The surface covered by the binder was a helical face of a four-helix bundle copper-binding protein from Rikenellaceae. It was rich in acidic side chains, with a lysine and a small nonpolar patch among them. The binder was an antibody Fv, comprising heavy-chain (HC) and light-chain (LC) variable domains.

Target sequence: MIMEDNILSLLNSIYECQSACKYCFNACLEEERIDMMRRCIKRTVECAEICEHTASSLAYTGDFTHEVLSICIKACEECAAECRKHNHLHCMECAKSCSECAEACHDYMDEYRKIA

Starting Fv: VH: QVQLVQSGAEVKKPGASVKVSCKASGFTLKYGYIHWVRQAPGQRLEWMGWINPHSGWTIYDAKFQGRVTITRDTSASTAYMELSSLRSEDTAVYYCAREVRLLRALDVWGQGTLVTVSS VL: DIVMTQSPDSLAVSLGERATINCKSSQSIPQGFNGKSRLAWYQQKPGQPPKLLIYWASTRASGVPDRFSGSGSGTDFTLTISSLQAEDVAVYYCKQGRVISTFGGGTKVEIK

This is the structural model for those sequences.
């Protein structure tokens, strides 16, 4: 069924993004120049929190899920843009996961509109 | 129907540059990644890098950093790979390939472009 | 960086017999939330581009015959051809990568 497969695929992308953001946050705290990583730290923490809420909203079919998905897209895109500025593997992995999460949310929203 | 179509074979002299095109048809070149992979005659596959068409973000293997430039033109649904300062060991077939999120793998490959570097 | 080592370099197998190809990584290949490792297998016949066979370590790509199967996790992965056919003569590559991708060295499969 399209909905089940799309939901599972989306949830997997969101969880991967959340995990990558949390890992990146912790890795940034261990960098020698932590002052250079402040914006990345803030973006990754905030993105991880929004990802968790988005996954929860999808799971219980929350009334505000489409608004929450829109916020998730913005948070993930901004996190990806910040993380790809840093030449650290954990930042690049986080940026890729966040980009993919945003794209998955976009695809889900676009597919919903086409089916409607 | 989904395919990647690459530009034709090229013969170059050492020190020149080559730019190979990779046109998407049957899908929109927007999300995911276009990878470039080369293979010298009789040799293994060698990953060069990728581009995210949406953002323009590129990642290159360290071996090619400084010589390779991957770009895209989303309005033309085309990705490009340019390799500069060519040497004879750059003689290879160059492939583009699509990665989509669901698969996390290279599911569609271009036909390959032979680049021959000879003096 | 993760190094992918394939073994054997070449393999000669009688028609209808089992072919087994191994791929070992220098570090554990992380699993996604689907519980599967991000490892893929590709088949390449002479003069052709590679073709995706297996993704997520064990999932067959569309149109790939049932005789192809993938298994493994962590650092050790296996591609198995349960009953080798003439059209399976090819070089097989494993690949991993999240940001930076790495191919194995390839395994050439021939008819004995």
């Amino acid at each position: 069924m399209i909905m089940e497969d799309n939901i599972l695929s989306l949830l997997n992308s969101i969880y991967e993004c959340q995990s990558a953001c949390k890992y990146c946050f912790n890795a940034c705290l261990e960098e020698e120049r932590i002052d250079m990583m402040r914006r990345c730290i803030k973006r990754t923490v905030e993105c991880a929190e929004i990802c968790e809420h988005t996954a929860s909203s999808l799971a219980y079919t929350g009334d505000f899920t489409h608004e929450v998905l829109s916020i998730c897209i913005k948070a993930c895109e901004e996190c990806a843009a910040e993380c790809r500025k840093h030449n650290h593997l954990h930042c690049m992995e986080c940026a890729k996961s966040c980009s993919e999460c945003a794209e998955a949310c976009h695809d889900y929203m676009d597919e919903y509109r086409k089916i409607a | 129907q989904v395919q990647l179509v690459q530009s034709g074979a090229e013969v170059k002299k050492p020190g020149a540059s080559v730019k190979v095109s990779c046109k998407a048809s049957g899908f929109t070149l927007k999300y995911g990644y276009i990878h470039w992979v080369r293979q010298a005659p009789g040799q293994r596959l060698e990953w060069m890098g990728w581009i995210n068409p949406h953002s323009g973000w590129t990642i290159y293997d360290a071996k090619f950093q400084g010589r390779v430039t991957i770009t895209r033109d989303t309005s033309a649904s085309t990705a490009y790979m340019e390799l500069s300062s060519l040497r004879s060991e750059d003689t290879a077939v160059y492939y583009c390939a699509r990665e989509v999120r669901l698969l996390r793998a290279l599911d569609v490959w271009g036909q390959g472009t032979l680049v021959t570097v000879s003096s | 960086d993760i190094v992918m080592t394939q073994s054997p370099d070449s393999l000669a197998v009688s028609l209808g017999e089992r072919a087994t190809i191994n791929c070992k990584s220098s570090q554990s290949i992380p699993q996604g939330f689907n519980g599967k490792s991000r490892l893929a297998w590709y088949q390449q016949k002479p003069g052709q581009p590679p073709k995706l066979l297996i993704y997520w370590a064990s999932t067959r790509a569309s149109g790939v015959p049932d005789r192809f199967s993938g298994s493994g996790s962590g650092t050790d992965f296996t591609l198995t051809i349960s009953s080798l056919q003439a059209e399976d003569v090819a070089v097989y590559y494993c690949k991993q990568g999240r940001v930076i991708s790495t191919f194995g060295g390839g395994t050439k499969v021939e008819i004995k």

Every structure and every effect on binding described here was predicted by computation, not measured. Numbering runs sequentially along each chain rather than by an antibody scheme, and residues without an HC or LC label belong to the target. Each step applied one or more swaps to the parent sequence, the best design up to that point.

## Step 1: HC G32E

HC G32E came out level with the starting design in the prediction and was not kept. The glycine, in CDR-H1, had hydrogen-bonded to target E103 through its backbone, whereas the glutamate found no lasting partner. HC Y33 also let go of E100, and the contacts did not explain why these losses were tolerated.

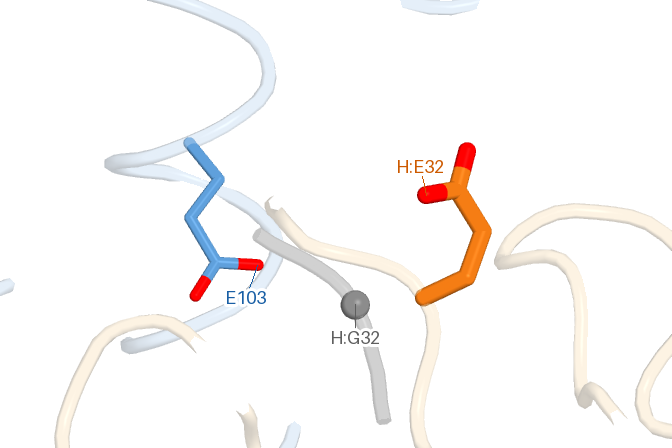
HC G32E beside target E103, with the old residue in gray, the new in orange and the target in blue. Here and below, any dashes link polar atoms that lie close in one sampled model; some don't hold up in repeat predictions, and the text doesn't count them.

## Step 2: HC N52H

The CDR-H2 swap HC N52H came out ahead and entered the parent sequence. Histidine preserved the asparagine's hydrogen bond to E103. Although some polar contacts disappeared elsewhere, HC L102 in CDR-H3 now lay against S13 and E16 and bonded through its backbone to E100, so the benefit may have been indirect.

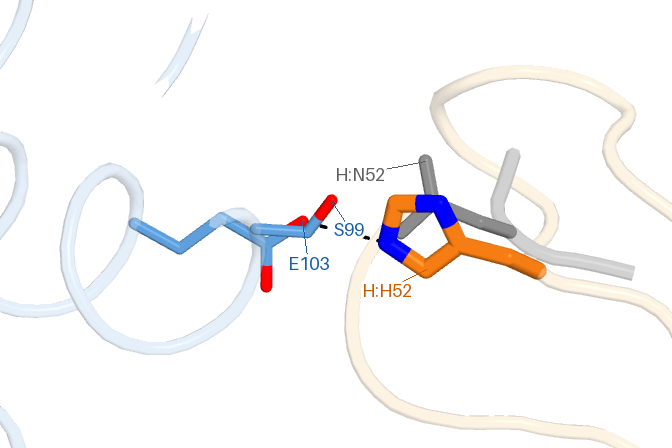
HC N52H with target S99 and E103.

## Step 3: LC I100F

With LC I100F in CDR-L3, the prediction was essentially unchanged, and the parent sequence stood. The ring reached M92 as well as the isoleucine's partner, L89. Nearby, LC R98 gained contacts while LC V99 lost some, perhaps an even exchange.

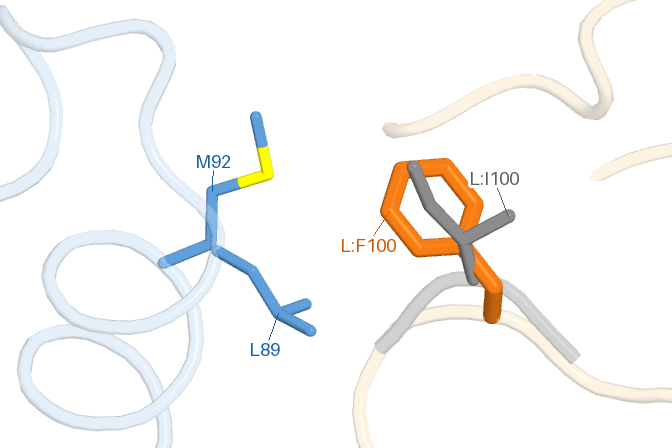
LC I100F beside target L89 and M92.

## Step 4: HC I59L, HC L102K, LC V99F

Together, HC I59L, HC L102K and LC V99F fell far behind. HC L59 still met M92, and LC F99 added L89 but lost a backbone hydrogen bond to E93. HC K102 merely grazed S9, surrendering the leucine's hold on S13, E16 and E100. Positive charge may have been a poor substitute for packing even on this acidic face, though no swap was isolated.

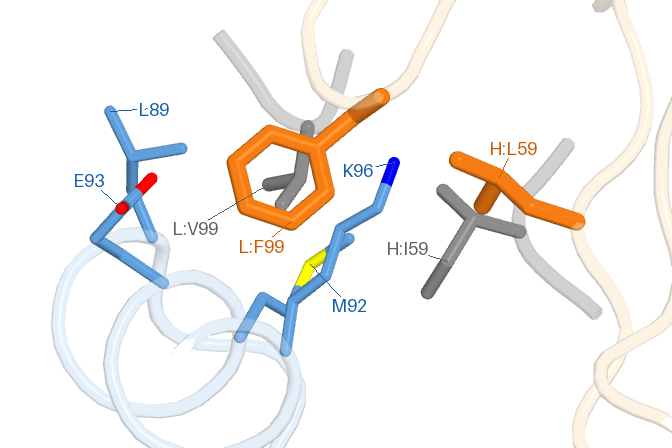
LC V99F and HC I59L with target L89, M92, E93 and K96.

## Step 5: HC Y33V, HC I59Y, HC R101H

The prediction placed the combination of HC Y33V, HC I59Y and HC R101H far behind. HC Y33 had rested against K96 and E100, but valine scarcely reached K96. HC H101 lacked the arginine's salt bridge to D107, while HC Y59 stayed on M92. Shortening two interface side chains plausibly contributed, as did the accompanying loss of HC L102 contacts.

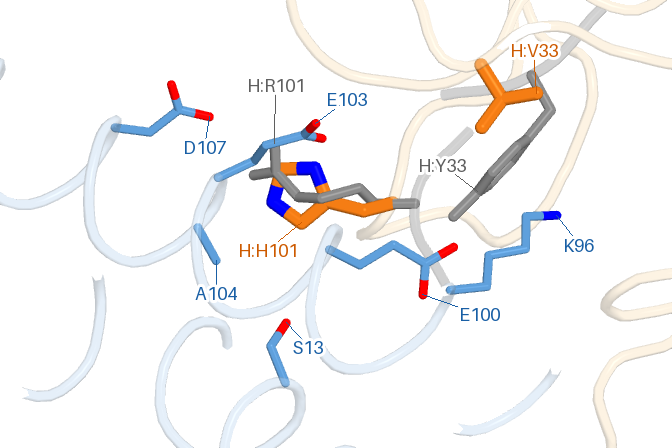
HC R101H and HC Y33V among target residues including K96, E100 and D107.

## Step 6: HC W50E, HC R101N, LC V99L

A design carrying HC W50E, HC R101N and LC V99L came out behind. HC E50 replaced aromatic packing against K96 with a salt bridge, HC N101 hydrogen-bonded to E103 but gave up the D107 bridge, and LC L99 lost touch with K96. The new polar contacts apparently did not repay the combined losses.

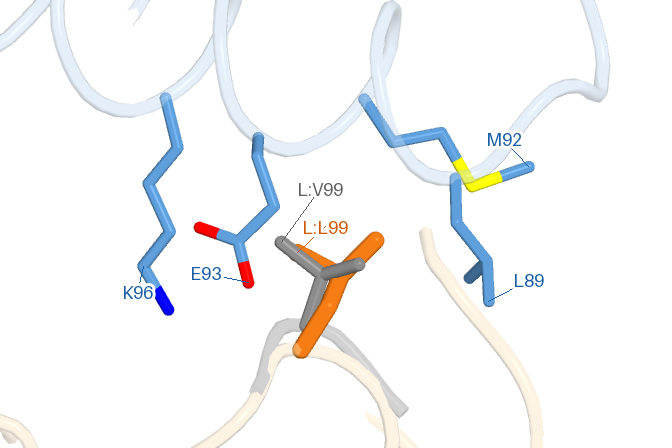
LC V99L with target L89, M92, E93 and K96.

## Step 7: HC Y31F, HC I59T, HC L102A

HC Y31F, HC I59T and HC L102A jointly trailed the parent sequence. HC F31 extended from E103 to H106 and D107, and HC T59 retained M92, but HC A102 made no persistent contact. As in step 4, removing the leucine was a possible cause, confounded by the other swaps.

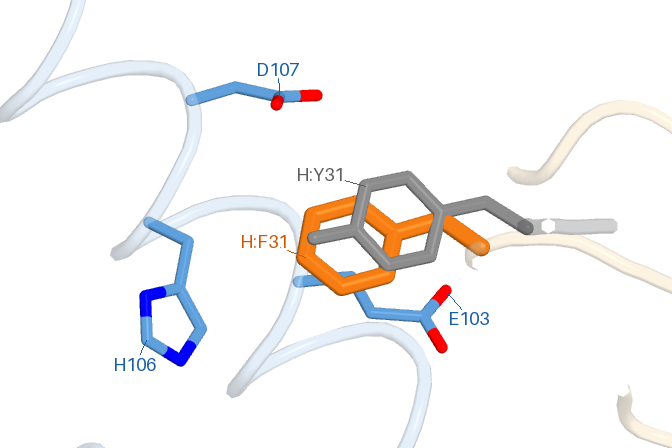
HC Y31F near target E103, H106 and D107.

## Step 8: HC Y33F, LC G32R

Pairing HC Y33F with LC G32R put the design ahead in the prediction, and both were carried forward. HC F33 kept the ring against K96 and E100 without the tyrosine's hydrogen bond. In CDR-L1, where glycine had only brushed E16, LC R32 made a backbone hydrogen bond to it and touched S19, while LC F33 gained N12. Closer engagement of this loop may have supplied the gain, but neither swap was tested alone.

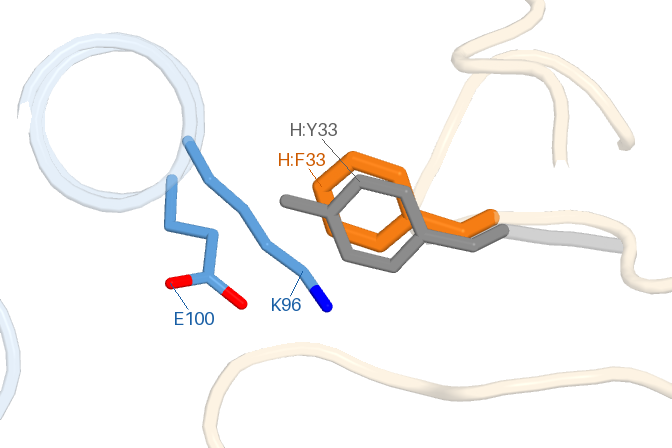
HC Y33F beside target K96 and E100.

## Step 9: HC A105S, LC Q31N

HC A105S with LC Q31N came out behind. HC position 105 had no stable contact with either side chain. LC N31 packed against and hydrogen-bonded to E16, which the glutamine had hardly reached. However, HC I59 left M92 and HC L102 left N12 and S13, losses that may have outweighed the new bond.

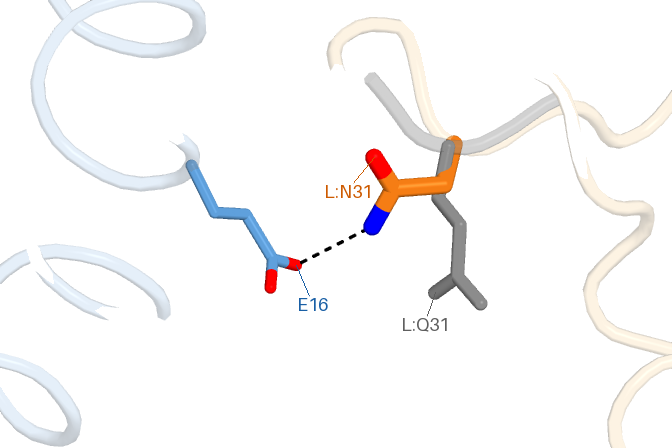
LC Q31N next to target E16.

## Step 10: LC R38E, LC V99H

The swaps LC R38E and LC V99H left the design behind in the prediction. Reversing the charge removed salt bridges to E16 and E93, as expected for an acid near other acids. LC H99 reached L89 but lost the valine's packing and backbone bond at E93. Either change could have been responsible.

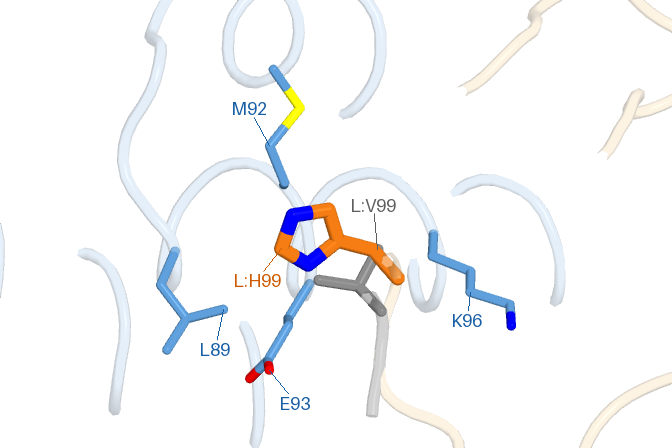
LC V99H with target L89, M92, E93 and K96.

## Step 11: HC W57F

On its own, HC W57F came out far behind. The CDR-H2 tryptophan had spanned R84, M92, A95 and K96, whereas phenylalanine retained only R84, and HC L102 also lost its packing. Aromatic character alone seemed insufficient, and this patch probably needed the breadth of the indole.

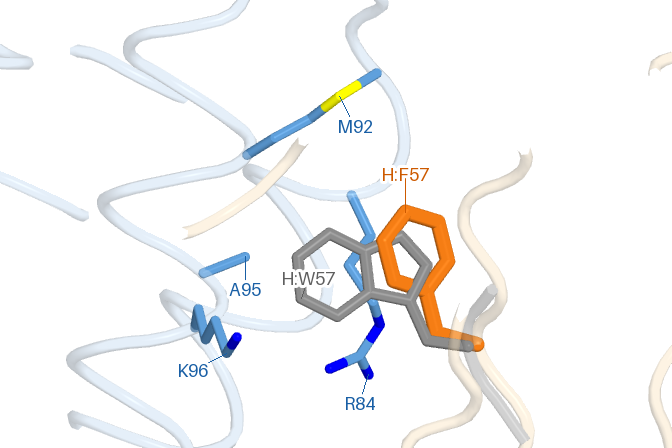
HC W57F with target R84, M92, A95 and K96.

## Step 12: LC I100F

Repeated on the newer parent sequence, LC I100F again finished level and was not adopted. Here the isoleucine had no consistent contact, and the ring reached L89 and M92. Extra nonpolar contact at this spot appeared to add little.

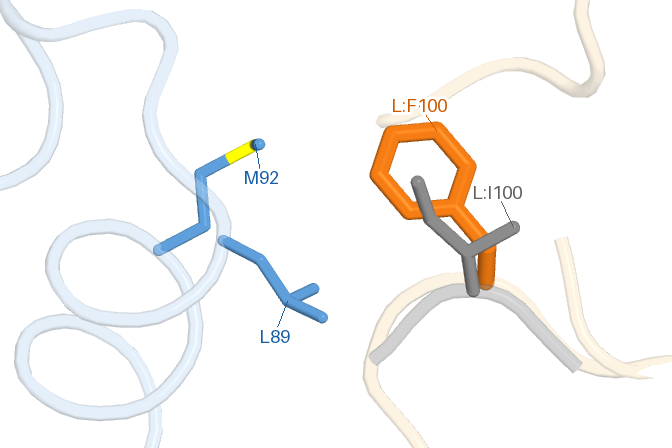
LC I100F near target L89 and M92.

## Step 13: HC Y31R, LC F33H

HC Y31R and LC F33H together came out neither ahead nor behind, and neither was kept. Both preserved the earlier packing, with the arginine adding a salt bridge to D107 and the histidine a hydrogen bond to E16. These gains may have been offset as HC W50 parted from K96 and HC R104 switched its bridge from E100 to E93.

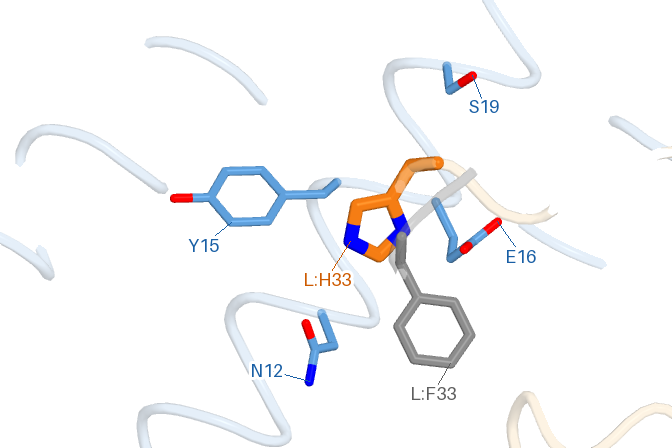
LC F33H with target N12, Y15, E16 and S19.

## Step 14: HC Y31R

Alone, HC Y31R tied with the parent sequence, which was retained. Arginine lay against E103 and D107 as tyrosine had, and again bridged to D107. The cost of stripping water from the paired charges may have cancelled their attraction.

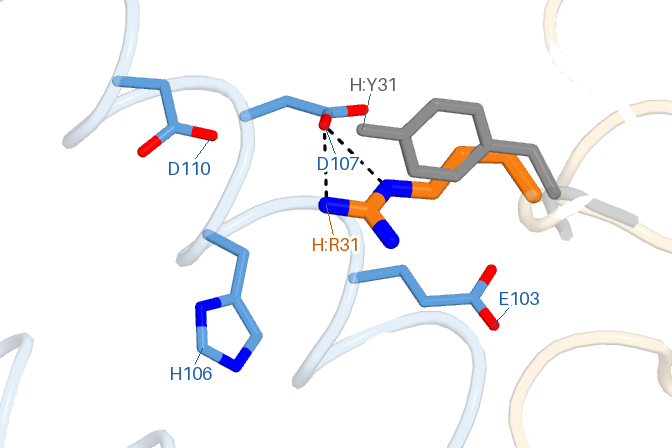
HC Y31R with target E103, H106, D107 and D110.

## Step 15: HC L103S, LC Q31N, LC R32F

The set of HC L103S, LC Q31N and LC R32F came out ahead in the prediction, and all three were kept. LC F32 preserved the backbone bond to E16 and spread its packing beyond S19 to E16, A20, Y23 and E93. LC N31 settled against E16, while HC position 103 had no lasting contact before or after. The broad footprint of the ring was the likeliest explanation, especially as LC Q31N had belonged to a losing pair in step 9, but the contributions were not separated.

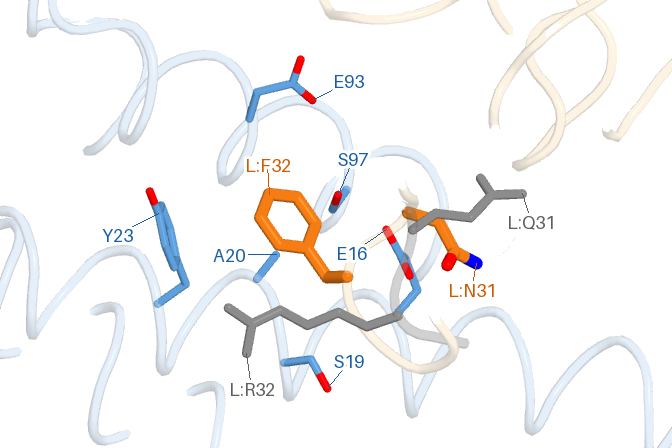
LC R32F and LC Q31N with target E16, S19, A20, Y23, E93 and S97.

## The resulting design and the target's preferences

The best design was that of step 15, which came out far ahead of the start, with a confidently predicted interface. It carried HC Y33F, HC N52H, HC L103S, LC Q31N and LC G32F.

Final Fv: VH: QVQLVQSGAEVKKPGASVKVSCKASGFTLKYGFIHWVRQAPGQRLEWMGWIHPHSGWTIYDAKFQGRVTITRDTSASTAYMELSSLRSEDTAVYYCAREVRLSRALDVWGQGTLVTVSS VL: DIVMTQSPDSLAVSLGERATINCKSSQSIPNFFNGKSRLAWYQQKPGQPPKLLIYWASTRASGVPDRFSGSGSGTDFTLTISSLQAEDVAVYYCKQGRVISTFGGGTKVEIK

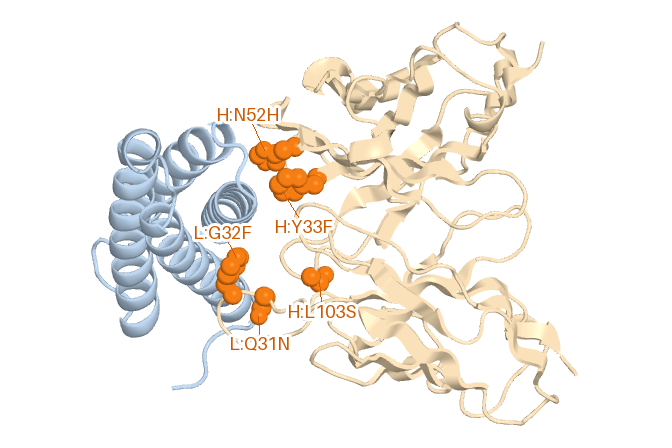
The whole final complex, with the target in pale blue, the binder in pale orange and side chains that differ from the start as orange spheres.

The predictions favored broad nonpolar packing flanked by complementary charges. The clearest preference was for tryptophan at HC 57, covering R84, M92, A95 and K96. Target K96 was further enclosed by HC F33, HC W50 and LC V99, and paired with HC E99. Histidine was preferred to asparagine at HC 52, facing E103. On the weaker evidence of combined swaps, the helix bearing E16 suited leucine at HC 102 and phenylalanine at LC 32, while D107 and E16 suited arginines at HC 101 and LC 38, respectively. HC R104, never varied, bridged to E93 and E100.

The predictions disfavored a smaller ring at HC 57, along with combinations that replaced HC L102 or HC R101, reversed the charge of LC R38, or enlarged LC V99. An added contact was not enough in itself: neither a salt bridge from HC 31 nor more packing from LC 100 improved predicted binding.